Designing a minibinder against a DUF86 protein

A methionine sits on a helix of the target, amid a stretch of hydrophobic side chains bordered by acidic ones. This is the binding site on a DUF86-containing protein from Rhodospirillales, and the binder is a helical minibinder of 73 residues. Every structure and effect on binding here is computed, presumably a fair estimate but never a measurement.

Target: MRAMTQKDWRVRVEDMLEAIDRIESYVDGMNTAQFVADSRTQDAVIRNLEILGEASKRIPFDIIQRHPELPWSRIGDMRNILVHEYHSVDPEIILDAARNDLPPLVAPLKTLLADKG

Starting binder: MPPRYRGLTPADEALAWEFLSYRLEIQRLARAGDRGRFEELVRERLEEFARRGISPRTRARWDRLAARLRARM

At the start, the binder's helix 1 lays W17 and L20 against that methionine, target M78, while arginines on helices 1 and 3 pair with the target's acidic residues. Each design changes the current lead, the best binder so far.

1. A to L at position 16, E to I at position 18 and L to A at position 20: keep or toss, binding-wise? Prediction: Toss; modelled binding worsens. In the current lead's helix 1, A16 grazes target D101, E18 rests on target R74, and L20 covers target M78 and A97. The new design has no reliable placement on the target. Alanine may leave that hydrophobic patch uncovered, but the three changes cannot be judged separately.

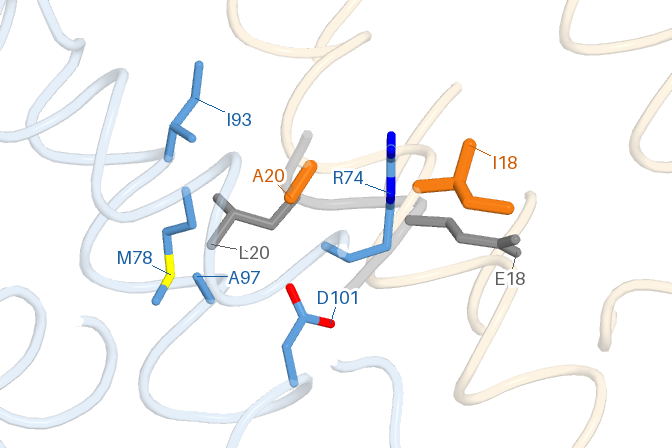
E to I at position 18 and L to A at position 20, with old side chains gray, new ones orange, and target residues, including R74, M78 and A97, blue. Throughout, dashed lines are the polar contacts of just the one model drawn; the text counts only contacts that most of the models share.

2. Do Y to F at position 5, E to F at position 13 and Q to N at position 27 cost us anything in binding? Prediction: No, the design gains computed binding and becomes the current lead. Binder loop residue 5 shifts from target P103 to P108. On helix 1, F13 keeps the glutamate's contact with target P104 and adds target E69, P71 and L105, a largely nonpolar surface that plausibly suits a ring. N27, like the glutamine, hydrogen-bonds to the target backbone at S88 and D90. No single change can claim the gain.

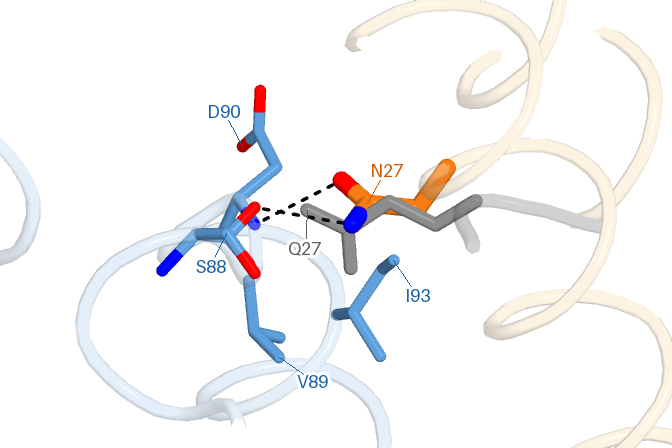
Q to N at position 27, beside target S88, V89, D90 and I93.

3. Is the design with L to R at position 24 worth synthesizing for tighter binding? Prediction: No, it is expected to bind far worse. L24, on helix 1, lies against target I81 and V89, and with arginine no convincing complex emerges. Burying a charge against these hydrocarbon side chains is probably costly.

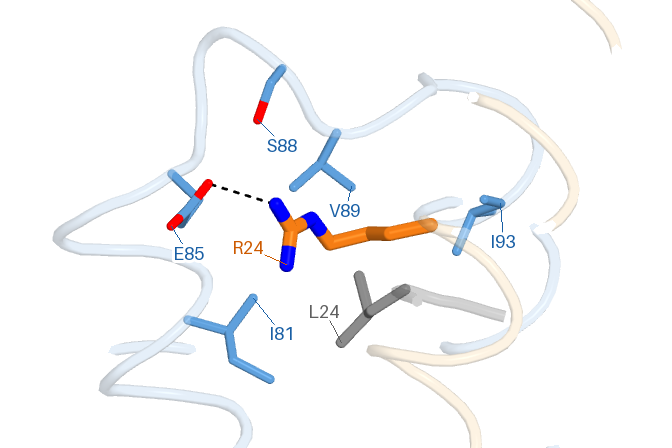
L to R at position 24, near target I81, E85 and V89.

4. L to V at position 24: keep or toss? Prediction: Toss; modelled binding worsens sharply. Valine is still hydrophobic, yet the binder's placement becomes uncertain. Being shorter and branched next to the backbone, it may fail to reach target I81 and V89, or may suit the helix less well.

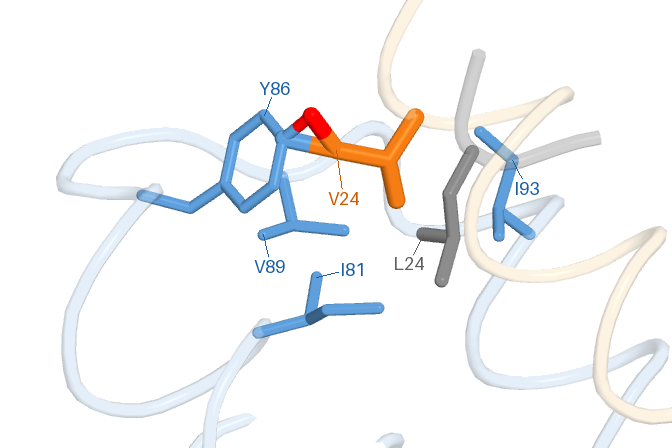
L to V at position 24, near target I81, V89 and I93.

5. Does N to L at position 27 cost us anything in binding? Prediction: Yes, much of the computed binding is lost. N27 hydrogen-bonds to the backbone of target S88 and D90 and touches target I93. Leucine is similar in size but lacks the amide for those bonds, which may be why no dependable binding arrangement appears.

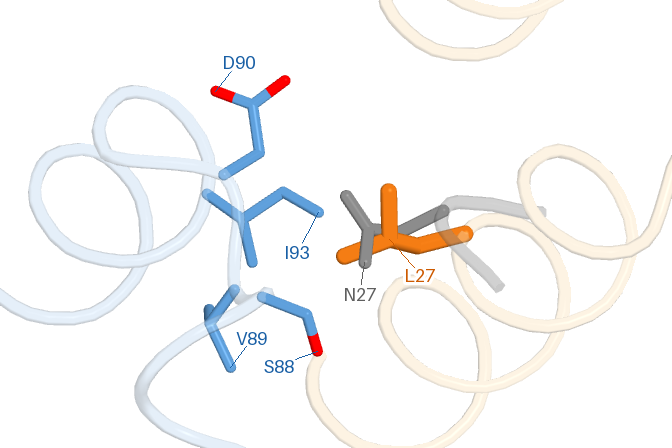
N to L at position 27, beside target S88, D90 and I93.

6. Is the design with L to F at position 20 and R to L at position 72 worth synthesizing? Prediction: Yes, likely worth it; expected binding improves, and this becomes the current lead. L20 touches target A97, whereas F20 spreads over target M78 and I93. On helix 3, L72 gives up the arginine's salt bridge to target D90 and only brushes that residue. Fuller hydrophobic packing by the ring is a plausible cause, though neither change is tested alone.

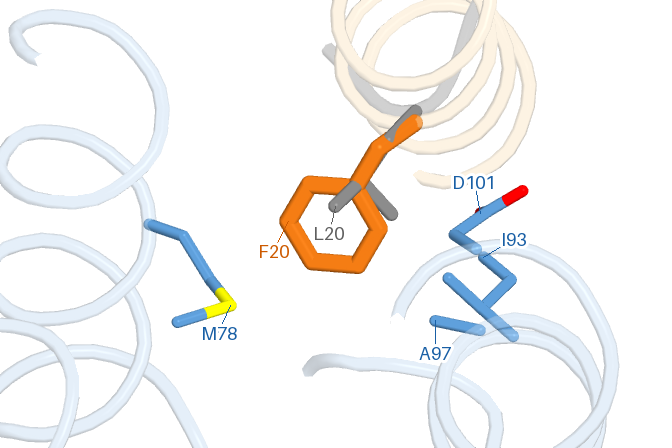
L to F at position 20, among target M78, I93, A97 and D101.

7. M to L at position 73: keep or toss, binding-wise? Prediction: Toss; predicted binding is far worse. Neither side chain at the binder's last position makes lasting contact with the target, and binder R68 even gains a salt bridge to target E92. The contacts do not explain this result.

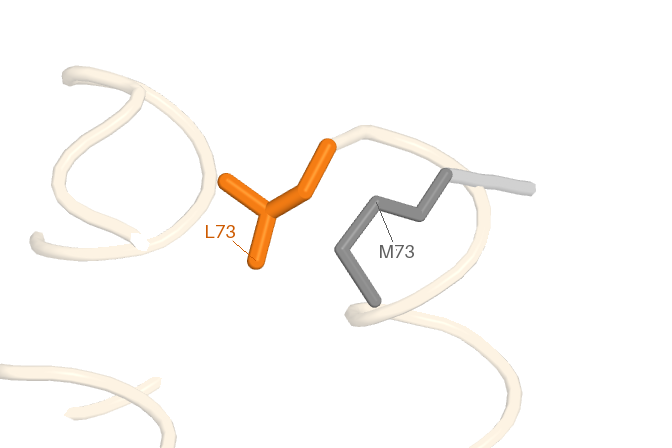
M to L at position 73, with no target residue near enough to draw.

8. Does L to Y at position 69 cost us any binding? Prediction: Yes, the modelled loss is large. Binder L69, on helix 3, leans on target D90, and the tyrosine design cannot be placed with confidence. The larger ring may crowd this edge of the interface.

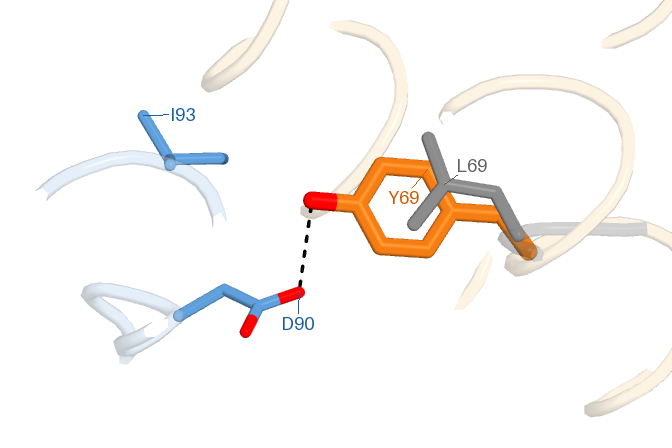
L to Y at position 69, near target D90 and I93.

9. Is the design with F to Y at position 5, W to L at position 17 and N to L at position 27 worth making? Prediction: No, it is expected to bind much worse. Y5 retains the contacts with target P103 and P104. L17 holds target R74, I75 and M78 but loses the tryptophan's reach to target P71, D101 and L105. L27 touches target D90 and I93 without the backbone hydrogen bonds. That change is harmful alone in design 5, so the share due to position 17 is unclear.

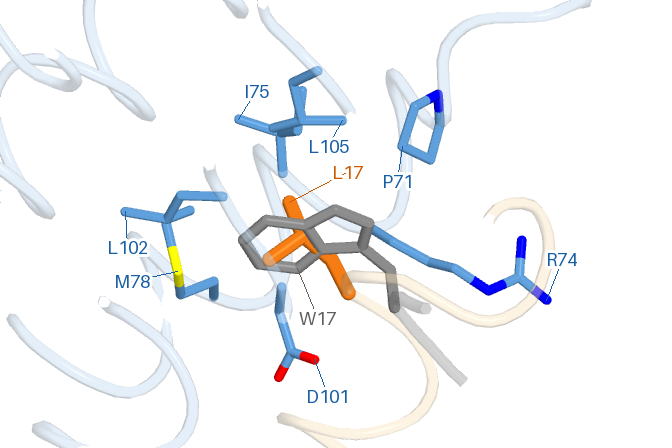
W to L at position 17, among target P71, R74, I75 and M78.

10. W to L at position 17, L to I at position 24 and R to Q at position 31: keep or toss? Prediction: Toss; computed binding falls steeply. I24 preserves the contacts with target I81, V89 and I93. Q31 keeps a hydrogen bond to the backbone of target S88, though not the arginine's packing there. L17 loses target M78 and L105, suggesting an underfilled pocket, but the other changes may contribute.

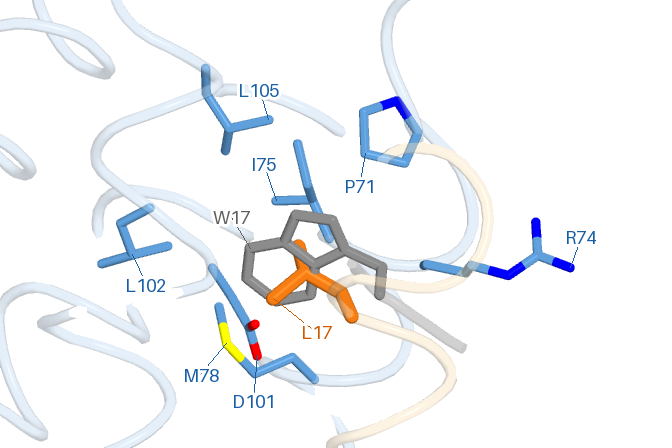
W to L at position 17, near target M78, D101 and L105.

11. Does N to S at position 27 cost us anything in binding? Prediction: Yes, modelled binding is weaker. Serine hydrogen-bonds to target D90 but loses the bond to target S88 and the contact with target I93. Its short side chain seems to do only part of the amide's job, which fits a milder setback than with leucine.

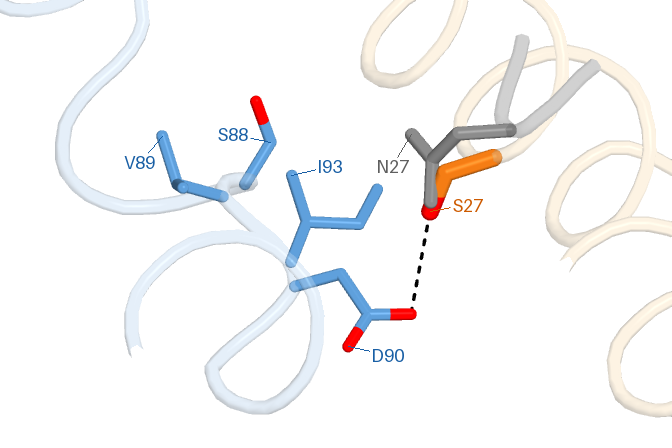
N to S at position 27, beside target S88, D90 and I93.

12. Is the design with R to H at position 23 and R to W at position 28 worth synthesizing? Prediction: No, its expected binding is far worse. In the current lead's helix 1, R23 forms salt bridges with target D96 and D101, and R28 with target E85. With both replaced, no trustworthy complex is found. Losing positive charge opposite these acids is a likely reason, though the added bulk of tryptophan could also matter.

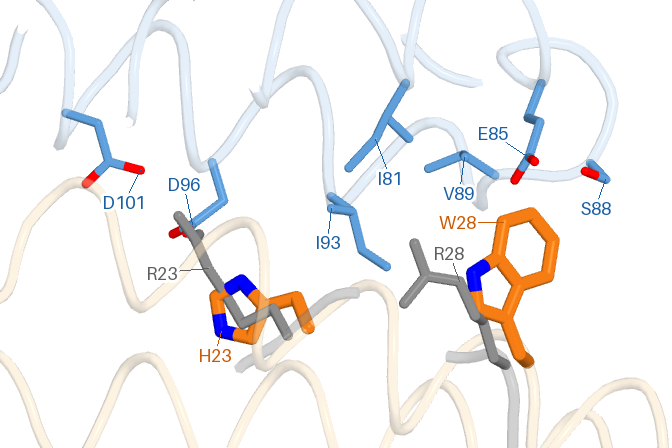
R to H at position 23 and R to W at position 28, near target E85, D96 and D101.

13. T to S at position 9, W to L at position 17 and R to K at position 23: keep or toss? Prediction: Toss; predicted binding worsens greatly. Binder loop residue 9 has no stable target contact either way, and K23 preserves the salt bridges to target D96 and D101. L17 loses target M78. Every design with this leucine fares badly, which casts suspicion on it without isolating it.

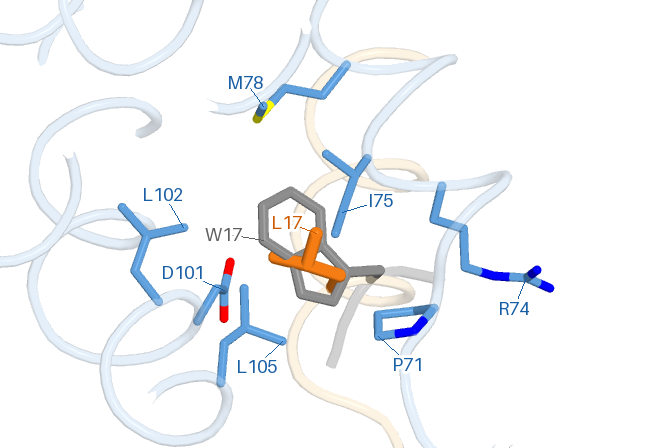
W to L at position 17, among target R74, I75, M78 and D101.

14. Does S to I at position 21 cost us any binding? Prediction: No, it gains computed binding and becomes the current lead. The serine, on helix 1, makes no consistent contact, whereas isoleucine nestles against target R74, D77, M78 and I81. Binder W17 also gains a hydrogen bond to the backbone of target D101. This lone change probably works by extending the hydrophobic face between binder W17 and L24.

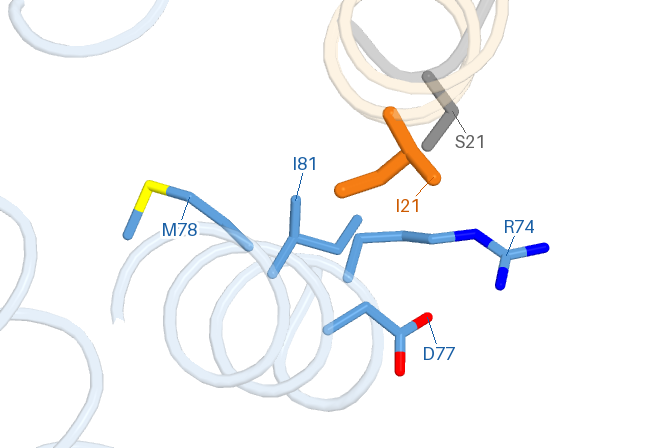
S to I at position 21, among target R74, D77, M78 and I81.

15. Is the design with N to V at position 27, R to N at position 28 and R to E at position 31 worth making? Prediction: No, it is expected to bind far worse. In the current lead, N27 bonds to the target backbone, R28 lies against target E85, and R31 against target S88. The new design finds no assured fit. Valine cannot make the amide's bonds and glutamate may repel nearby target acids, but their effects are entangled.

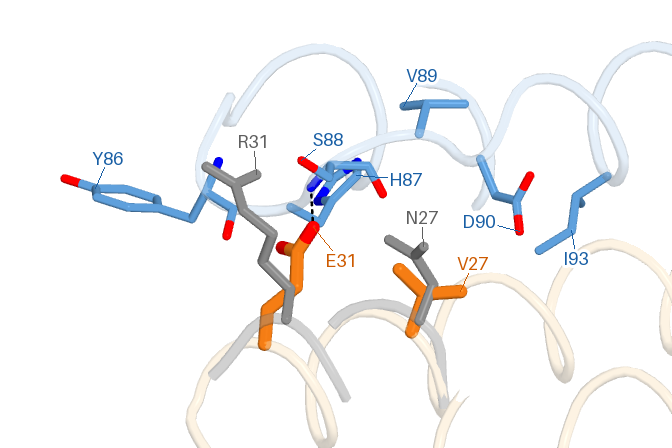
N to V at position 27 and R to E at position 31, near target S88, V89 and D90.

16. E to W at position 18: keep or toss, binding-wise? Prediction: Toss; modelled binding is much worse. E18 only skims target R74, while tryptophan settles against it, and binder F13 picks up target E69. These added contacts do not account for the loss. Perhaps the glutamate's negative charge is useful near that arginine.

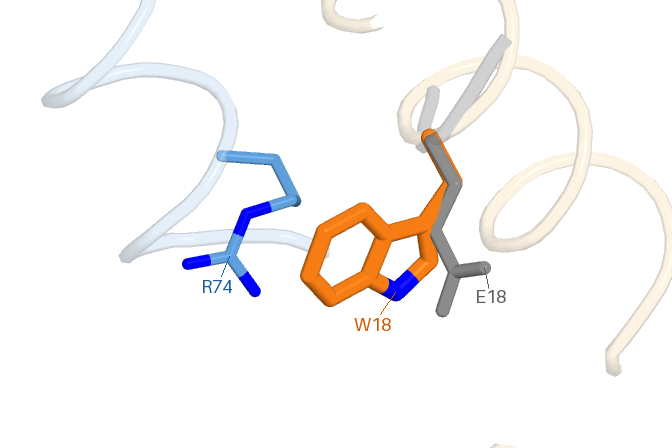
E to W at position 18, beside target R74.

The best overall is design 14, predicted to bind far better than the start, with a confidently modelled interface. It carries F5, F13 and N27 from design 2, F20 and L72 from design 6, and its own I21.

Final binder: MPPRFRGLTPADFALAWEFFIYRLEINRLARAGDRGRFEELVRERLEEFARRGISPRTRARWDRLAARLRALM

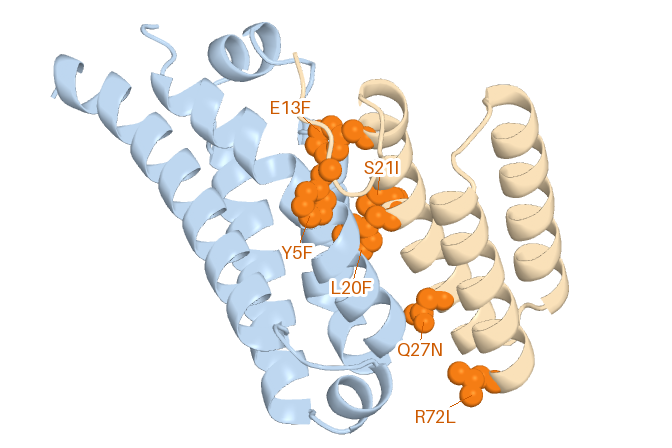
The whole final complex, with the target pale blue, the binder pale orange, and side chains that differ from the start as orange spheres.

The predictions favor a hydrophobic face on binder helix 1 around target M78: tryptophan at 17, phenylalanine at 20, isoleucine at 21 and leucine at 24. Binder F5 and F13 continue it toward target P103 and P104. Position 27 does best with an amide that reaches the backbone of target S88 and D90. Around this core, binder arginines at 23, 28, 61, 64 and 68 face the target's acids.

The predictions disfavor arginine or valine at binder position 24, leucine or serine at 27, tryptophan at 18, tyrosine at 69 and, for no evident reason, leucine at 73. On the weaker evidence of combined changes, they also discourage shrinking residues 17 or 20 and removing positive charge from helix 1.